# Shaping a minibinder against a 3-dehydroquinate synthase domain protein

The surface our binder covers is mostly helical, with a short loop at one edge. Leucine, methionine, isoleucine and aromatic side chains give it a hydrophobic character, while a lysine and several acidic residues supply charge. It belongs to our target, a 3-dehydroquinate synthase N-terminal domain-containing protein from the Bacteroidota/Chlorobiota group.

The target sequence, which may be one domain of the protein: MRNITIESNNGSFNYSIISSIEGVIGKIEGIANSNSCFYILDSNVHKIYHDQFKHLFNEKNCFVLNATEEYKSFESIYKIYDFLLENNADRSSYIIVIGGGITGDTGSFAASTFMRGTRLIHVPTTLLAMVDSSIGGKTGVNYKKYKNFIGSFYEPEQVITSSKFLSTLKQEDVLSGMGEVLKYALIDSNFFDYCYSRLDGSLDLPEDDLLYLIGKSAQIKTMS

The starting minibinder, 94 residues long: MSEEEEEEEFIDAILSIFESYIEELKEEVDEDDEELKIIVERLEKLNEAFKNMKSLDQRMNFAQLLYYIFGDDYEDFIEEILELLEEEEEEEER

Modelled complex:
């Protein structure tokens, strides 16, 4: 497990990178034991990880979002508002967004705007979301043909993820996130040398390497 | 066209585009810009790693990786790199 403090102009929050899905669930359970929690769940994560997460979820606390670009929209936001309102969410409630960038951006925009802001936690499940979209506080949806046109800047109270989420990604999605990792490596000599020495076209990295790659990328992203 | 021929065509296209971007960046680098020169050297290292990969699967994975680094818009790629460098310089001055 690696814990990183992400610092920004608006303060700081913890980024926890855990080597097991059970560890992620344990952190979420710790929050849910003492707080009202509502989950915005990526439809792909729902299909793959339902059995592992299902004890957290019920029809009153979990909204499954279709994780396609078409659904990164105000239509989805209005449905999330209805869900939160119908189930008595308030400003002190946690909105825990579990998924990739589409679900993260959409869910966090809803969290930022519902009652002028609720308590946000990101659980990124794609490499790109772990190293890019869960950092910097960008939230939003598409409007007509314009991608990411309407949004807000709203940082989470924490980010909780696991390198084990990578084991179920399609290869193209792992490569997309690795492209972002290498982009950050281009500007940091030690990180470049670390990444370059491991470039052989294989995606099978030891757990400690994955934890380091995710953590270092997140730190560099914070500085940009 | 066979699946292997399609993959080789994609690999060759990505290599050509990446080499073109490196050459354009080298032409734009001021001799006094040591940080950008280092980035060019790193891009050239990635290019050499790509050329030295032997299996089709490895080359295809790396071609896709390179595409995700530079995308299909050279100016956006370069702007992002320059912004990251400016942030690093500001941190060092503090």
């Amino acid at each position: 497990m690696r814990n990183i403090t992400i610092e920004s102009n608006n303060g700081s929050f913890n980024y926890s990178i855990i080597s097991s899905i059970e560890g992620v669930i344990g952190k979420i359970e710790g929050i849910a034991n003492s707080n009202s929690c509502f989950y915005i769940l990526d439809s792909n994560v729902h299909k793959i990880y339902h059995d592992q997460f299902k004890h957290l979820f019920n029809e009153k606390n979990c909204f499954v979002l279709n994780a396609t670009e078409e659904y990164k929209s105000f239509e989805s936001i209005y449905k999330i508002y209805d869900f939160l309102l119908e189930n008595n969410a308030d400003r002190s409630s946690y909105i825990i967004v579990i998924g990739g960038g589409i679900t993260g951006d959409t869910g966090s925009f809803a969290a930022s705007t519902f009652m002028r802001g609720t308590r946000l936690i990101h659980v990124p499940t794609t490499l790109l979301a772990m190293v890019d979209s869960s950092i910097g506080g960008k939230t939003g949806v598409n409007y007509k043909k314009y991608k990411n046109f309407i949004g807000s800047f709203y940082e989470p109270e924490q980010v909780i993820t696991s390198s084990k989420f990578l084991s179920t990604l399609k290869q193209e999605d792992v490569l997309s996130g690795m492209g972002e990792v290498l982009k950050y490596a281009l500007i940091d000599s030690n990180f470049f040398d670390y990444c370059y020495s491991r470039l052989d076209g294989s995606l099978d990295l030891p757990e400690d390497d994955l934890l380091y790659l995710i953590g270092k990328s997140a730190q560099i992203k914070t500085m940009s | 066209m066979s699946e292997e021929e399609e993959e080789e065509e994609f690999i060759d296209a990505i290599l050509s585009i990446f080499e073109s971007y490196i050459e354009e960046l080298k032409e734009e680098v001021d001799e006094d810009d040591e940080e950008l020169k280092i980035i060019v050297e790193r891009l050239e290292k990635l290019n050499e790693a790509f050329k030295n990969m032997k299996s089709l699967d490895q080359r295809m994975n790396f071609a896709q990786l390179l595409y995700y680094i530079f995308g299909d818009d050279y100016e956006d790629f370069i702007e992002e790199i320059l912004e990251l460098l400016e942030e690093e310089e500001e941190e060092e001055e503090r």

All structures here are models, and all effects on binding are computed estimates that no experiment has checked.

Residues numbered above 170 in this discussion are the target's, and the rest are the binder's. The binder's helix 2 runs along target L186, F192 and Y196. Helix 3 covers L175, M178 and L182 and reaches the loop at L199 to G201, while helix 4 lies by K183 and I187. Each round mutates the running best, beginning with the starting design.

## Round 1: K45R, L46G and L85F

Q: What happens when K45R and L46G in helix 2 come together with L85F in helix 4?

A: The result is a large predicted loss. R45 keeps the lysine's contacts with target F192 and Y196 and adds a salt bridge to D193, and F85 settles against I187, which leucine only grazes. G46, however, gives up leucine's contact with F192, and binder Q58 and N61 lose hydrogen bonds to the target loop. Glycine has no side chain and tends to destabilize helices, making it a reasonable suspect, though this round cannot separate the mutations. None is kept.

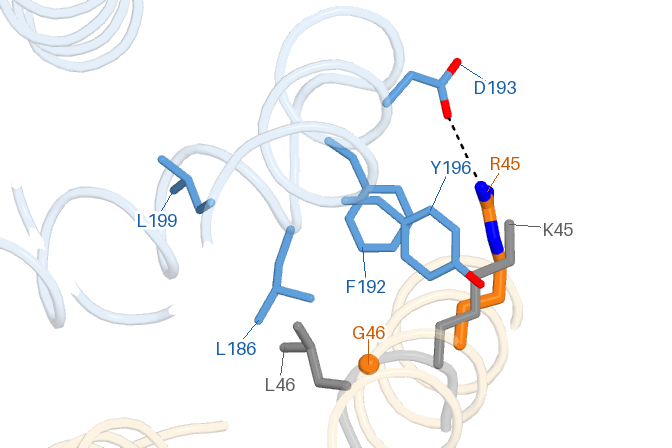
Binder mutations K45R and L46G near target F192, D193 and Y196, with old side chains gray, new ones orange and target residues blue. These views use one predicted model apiece and draw its polar contacts as dashes; the text follows the consensus of the predictions, so the two can differ.

## Round 2: I69W

Q: How does the design respond to I69W in helix 3?

A: It underperforms in silico, so the starting design stays. Isoleucine rests against target G179 and L182. Tryptophan keeps L182 and reaches K183 and L186 but leaves G179. Nearby, binder L65 loses L182 and Y68 trades S176 for E172. The broad, rigid ring may be displacing its neighbors, at a cost that the new contacts do not repay.

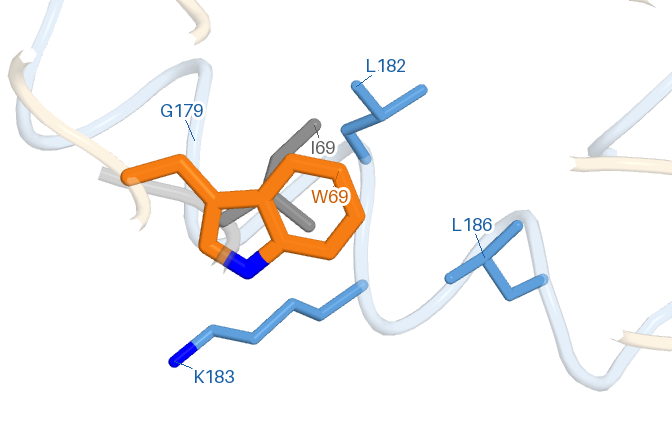
Binder I69W with target G179, L182, K183 and L186.

## Round 3: E80D

Q: E80D shortens an acidic side chain in helix 4. What follows?

A: The prediction is essentially unchanged, and E80 stays. Glutamate lies against target K183 and forms a salt bridge with it, but also sits near the like charge of E180. Aspartate keeps the bridge while shedding both the packing and the close like charge, effects that may cancel.

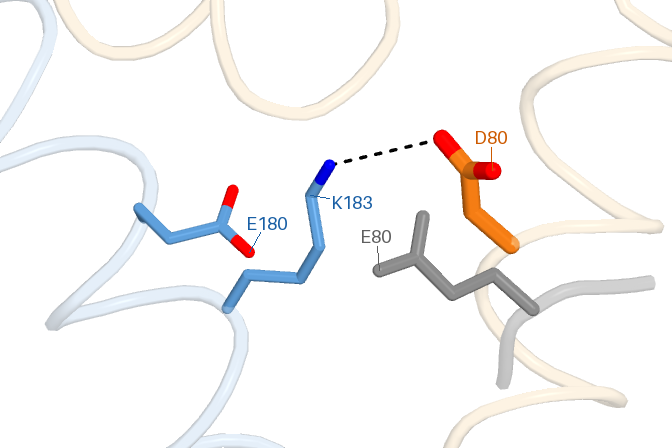
Binder E80D beside target E180 and K183.

## Round 4: L46A

Q: What does L46A, alone in helix 2, do?

A: It underperforms the running best by a wide margin in silico and is dropped. Leucine meets the ring of target F192, whereas alanine makes no lasting target contact. Since alanine suits helices well, the missing hydrophobic bulk is the likely cause. The same missing bulk could explain much of round 1.

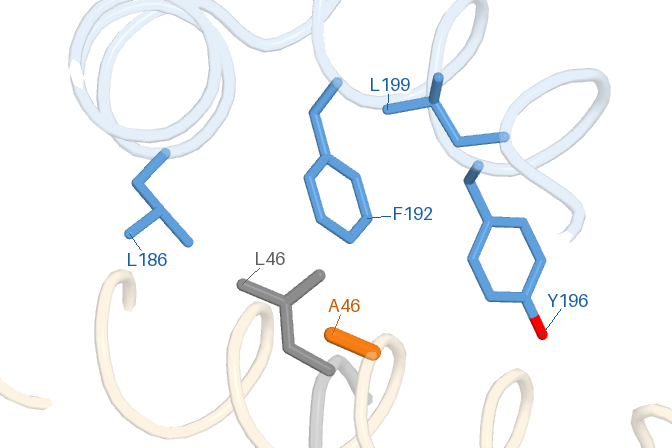
Binder L46A with target L186, F192, Y196 and L199.

## Round 5: E88Q

Q: Suppose E88Q removes a negative charge from helix 4. How does the design fare?

A: It comes out about level in silico and is not adopted. Glutamate and glutamine both merely brush target I187. Binder L85 gains contact with I187, without evident benefit.

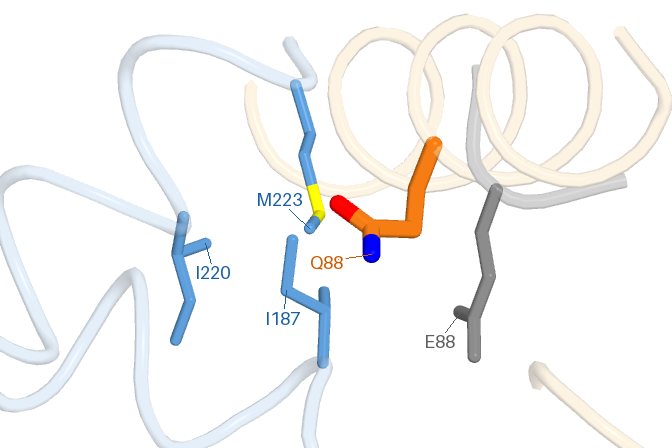
Binder E88Q near target I187, I220 and M223.

## Round 6: E88R

Q: And if E88R reverses that charge?

A: Again there is no clear predicted gain or loss, so E88 remains. Arginine turns the glancing contact into a hydrogen bond with the backbone of target I187, while binder A49 loses touch with Y196. Negative, neutral and positive side chains perform alike here, suggesting that this peripheral position contributes little.

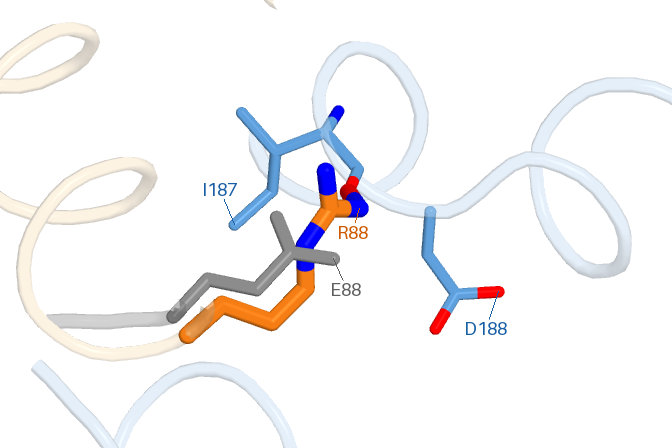
Binder E88R beside target I187 and D188.

## Round 7: F62M

Q: What comes of F62M, which swaps a ring for a flexible chain in helix 3?

A: The prediction hardly moves, and F62 is retained. Either side chain leans on target L199, so that contact apparently needs no aromatic ring. Elsewhere, binder E87 gains a hydrogen bond to S224 and A49 parts from Y196.

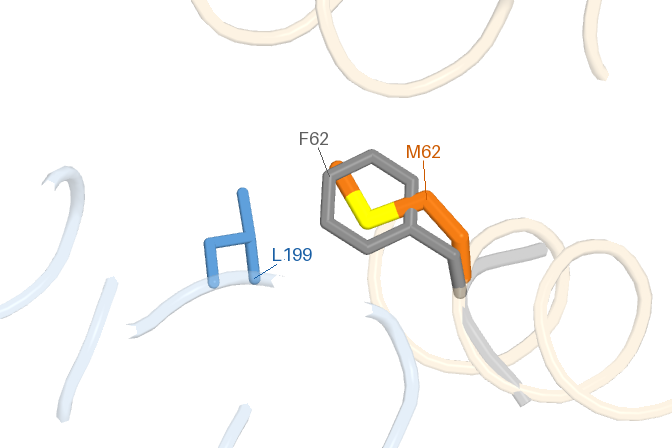
Binder F62M next to target L199.

## Round 8: I39V, R42H and A49K

Q: Helix 2 receives I39V, R42H and A49K at once. What is the effect?

A: A predicted gain makes this the running best, and all three mutations carry forward. V39 nestles against target L186 and I187, which isoleucine only skims. H42 preserves arginine's hydrogen bond to the L186 backbone and its packing with L186, S189 and F192, though not the hydrogen bond to S189. Where alanine simply touches Y196, K49 lies along Y196 and L199 and hydrogen-bonds to their backbones.

Lysine plausibly suits this helix end because its carbon chain can cover hydrophobic surface while its amino group reaches carbonyl oxygens. Binder L84 and L85 also gain contact with K183 and I187, respectively. The credit belongs to the combination, since no mutation is tested alone.

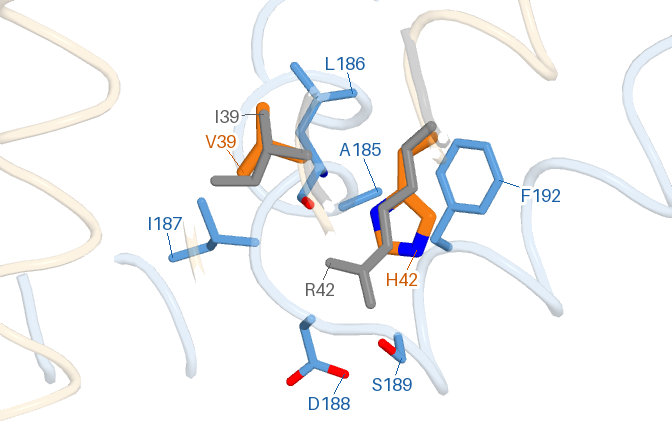
Binder R42H and I39V with target L186, I187, S189 and F192.

## Round 9: M53V

Q: How does M53V, in the loop after helix 2, compare with the new running best?

A: The two are about even in silico, and M53 stays. Methionine touches target D200, while valine has no stable partner. Binder F62 picks up D200 and G201, which may compensate, although L84 loses K183.

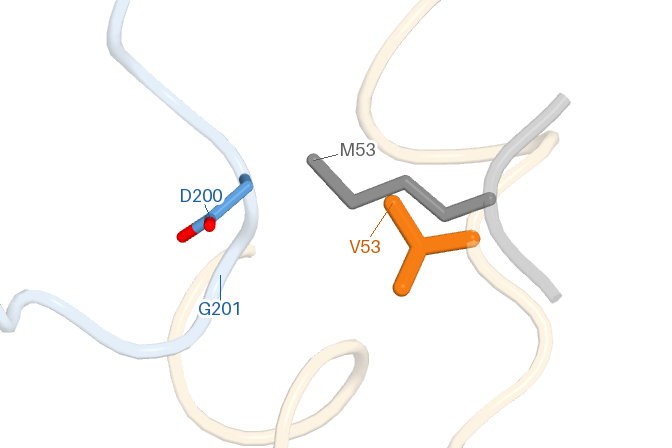
Binder M53V near target D200 and G201.

## Round 10: L84V

Q: What about L84V, an exchange of one hydrophobic residue for another in helix 4?

A: This brings a predicted loss, so leucine remains. L84 spans target K183, Y184 and I187, but valine reaches only I187. Its shorter reach probably leaves this patch less well covered, and its branching near the backbone is also less favorable in a helix.

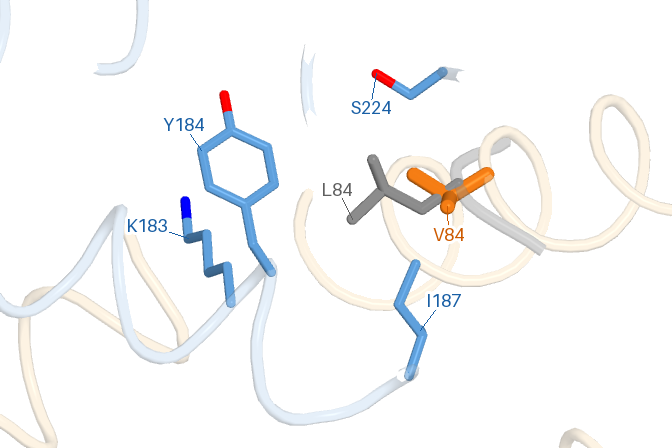
Binder L84V with target K183, Y184, I187 and S224.

## Round 11: I81Y

Q: One turn earlier in helix 4, where does I81Y take the design?

A: The variant underperforms in silico and is set aside. Isoleucine sits just within reach of target K183 and L186, yet the larger tyrosine finds no consistent contact. Despite some new contacts from helices 2 and 3, binder E80 loses its salt bridge to K183, and M53 and Q58 stop packing against D200. Such scattered changes suggest that the binder shifts to accommodate the ring.

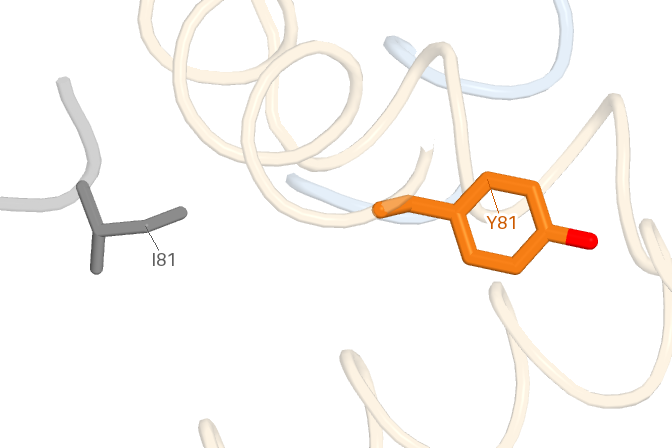
Binder I81Y, with the old binder superimposed on the new pose and no target residue near enough to draw.

## Round 12: I69M

Q: Back in helix 3, what does I69M produce?

A: It outperforms the running best in silico and takes its place. Methionine keeps isoleucine's contacts with target G179 and L182 and extends to K183 and L186. Binder L46 now meets L182, and F77 and I81 meet L186, though K49 and Q58 lose some packing against the target loop.

Tryptophan also reaches K183 and L186 in round 2, so reach alone cannot be the explanation. A slender, flexible chain probably gets there without leaving G179 or crowding its neighbors.

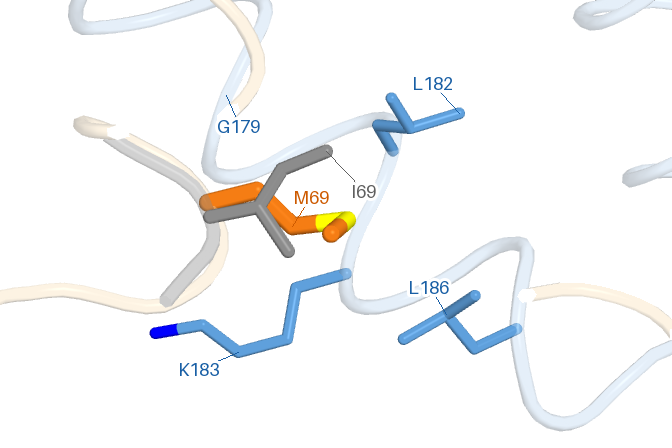
Binder I69M with target G179, L182, K183 and L186.

## Round 13: L46W, L65M and L84K

Q: L46W, L65M and L84K replace a leucine in each of helices 2, 3 and 4. What results?

A: Together they give a predicted loss, and none carries forward. W46 holds target L182 and F192 and adds C195 and Y196. M65 keeps M178 and L182 but exchanges L199 for L175. K84 forfeits leucine's contacts, by now Y184, I187 and S224. That uncovered patch recalls round 10 and may be responsible, but the other mutations could contribute too.

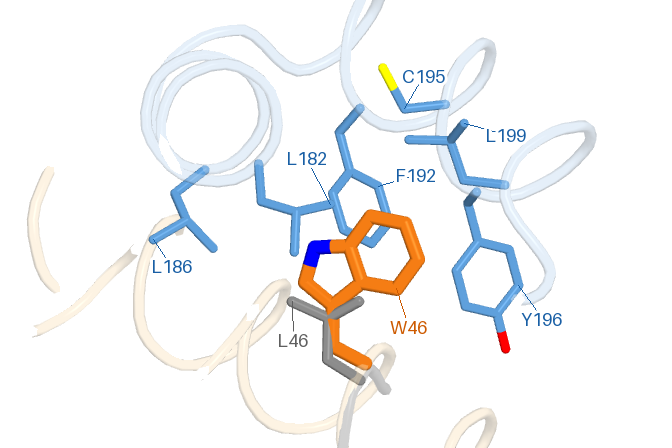
Binder L46W among target L182, F192, C195 and Y196.

## Round 14: F77Y

Q: F77Y adds a hydroxyl group to a ring in helix 4. How does that play out?

A: Tyrosine underperforms phenylalanine in silico, so F77 stays. The ring's contact with target L186 disappears, binder I81 also loses L186, and L84 loses Y184 and I187. A hydroxyl is costly to bury without a hydrogen-bonding partner, and it may push this helix away from the hydrophobic surface.

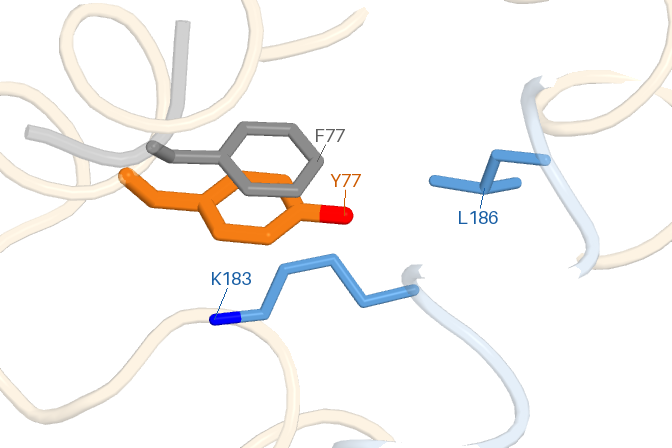
Binder F77Y near target K183 and L186.

## Round 15: E87K

Q: What is the effect of the charge reversal E87K in helix 4?

A: The computed outcome is a near tie, and E87 is kept. Both side chains rest against target M223 and S224, which suggests that their carbon chains make the contact and the charge matters little.

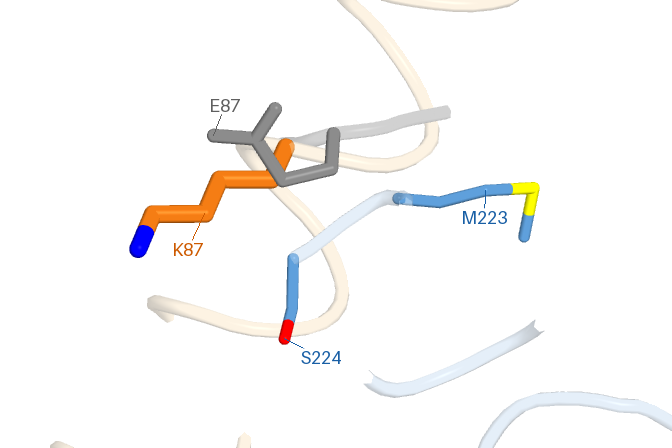
Binder E87K beside target M223 and S224.

## Round 16: Q58K

Q: How does Q58K, a new positive charge in helix 3, perform?

A: It roughly matches the running best in silico and is not taken up. At this stage glutamine only grazes target D200, whereas lysine forms a salt bridge with it and touches G201. Water may compete well enough at this edge to leave the ion pair little net value.

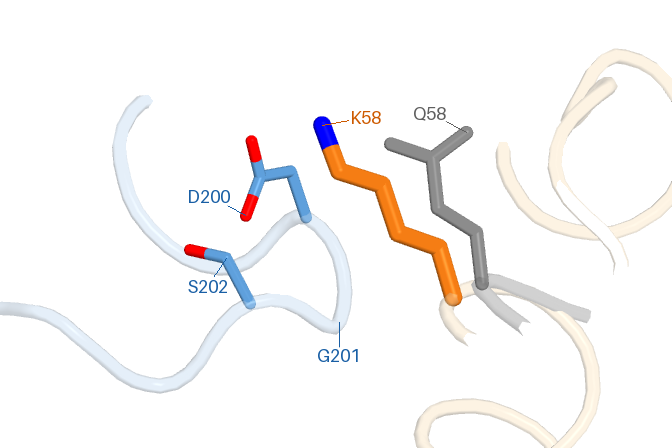
Binder Q58K with target D200, G201 and S202.

## Round 17: Q58N

Q: What does the shorter amide of Q58N do at the same position?

A: No appreciable predicted change follows, and Q58 remains. Asparagine replaces the faint contact with a hydrogen bond to the backbone of target D200 and packing against G201. Binder N61 also gains L175, and F62 gains L199. These added contacts do not explain the level result.

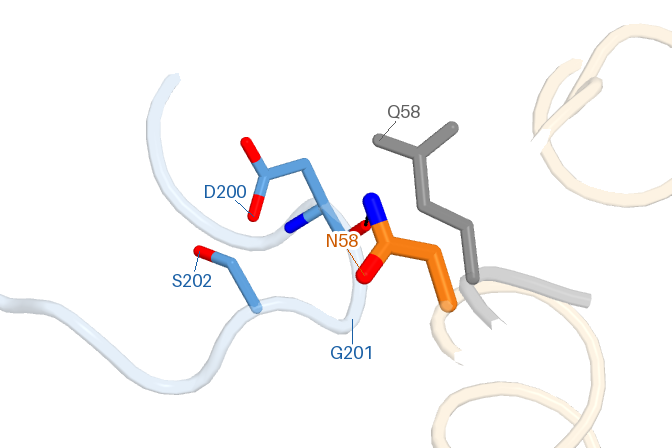
Binder Q58N with target D200, G201 and S202.

## The resulting design

The overall best is the design from round 12, carrying I39V, R42H, A49K and I69M. It shows a large predicted gain over the start, and its interface is modeled with confidence.

Its sequence: MSEEEEEEEFIDAILSIFESYIEELKEEVDEDDEELKIVVEHLEKLNEKFKNMKSLDQRMNFAQLLYYMFGDDYEDFIEEILELLEEEEEEEER

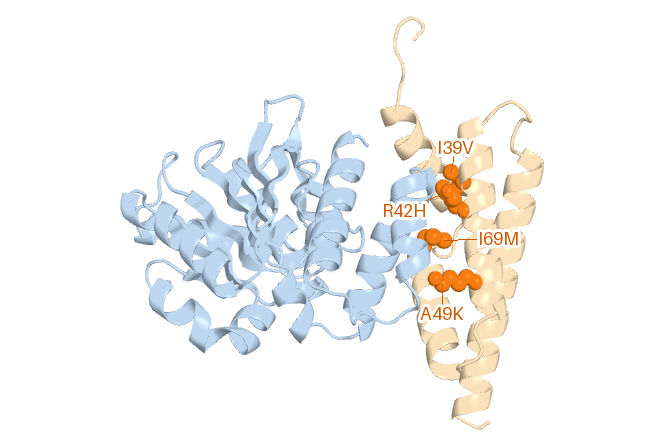
The whole final complex, with the target pale blue, the binder pale orange and the side chains that differ from the start as orange spheres.

## What this target wants from a binder

The predictions favor well-fitted hydrophobic side chains over target L182, L186, I187 and F192. On the binder, that means leucine at 46 against F192, flexible methionine at 69 stretching from G179 to L186, phenylalanine at 77 and isoleucine at 81 beside L186, and leucine at 84 across Y184 and I187. They also favor V39, H42 and K49 as a set, combining packing with hydrogen bonds to the target backbone. Binder L43, L65 and Y68 add to the modeled interface, though none is tested alone.

There is more latitude at binder positions 53, 58, 62, 87 and 88, where the mutations tried leave predicted binding about the same, even when they add a hydrogen bond or salt bridge. At 80, either acidic residue pairs with target K183.

The predictions argue against shrinking 46 or 84, placing bulky rings at 69 or 81, and adding a hydroxyl at 77. They favor a side chain that covers its hydrophobic patch while leaving its neighbors seated on theirs.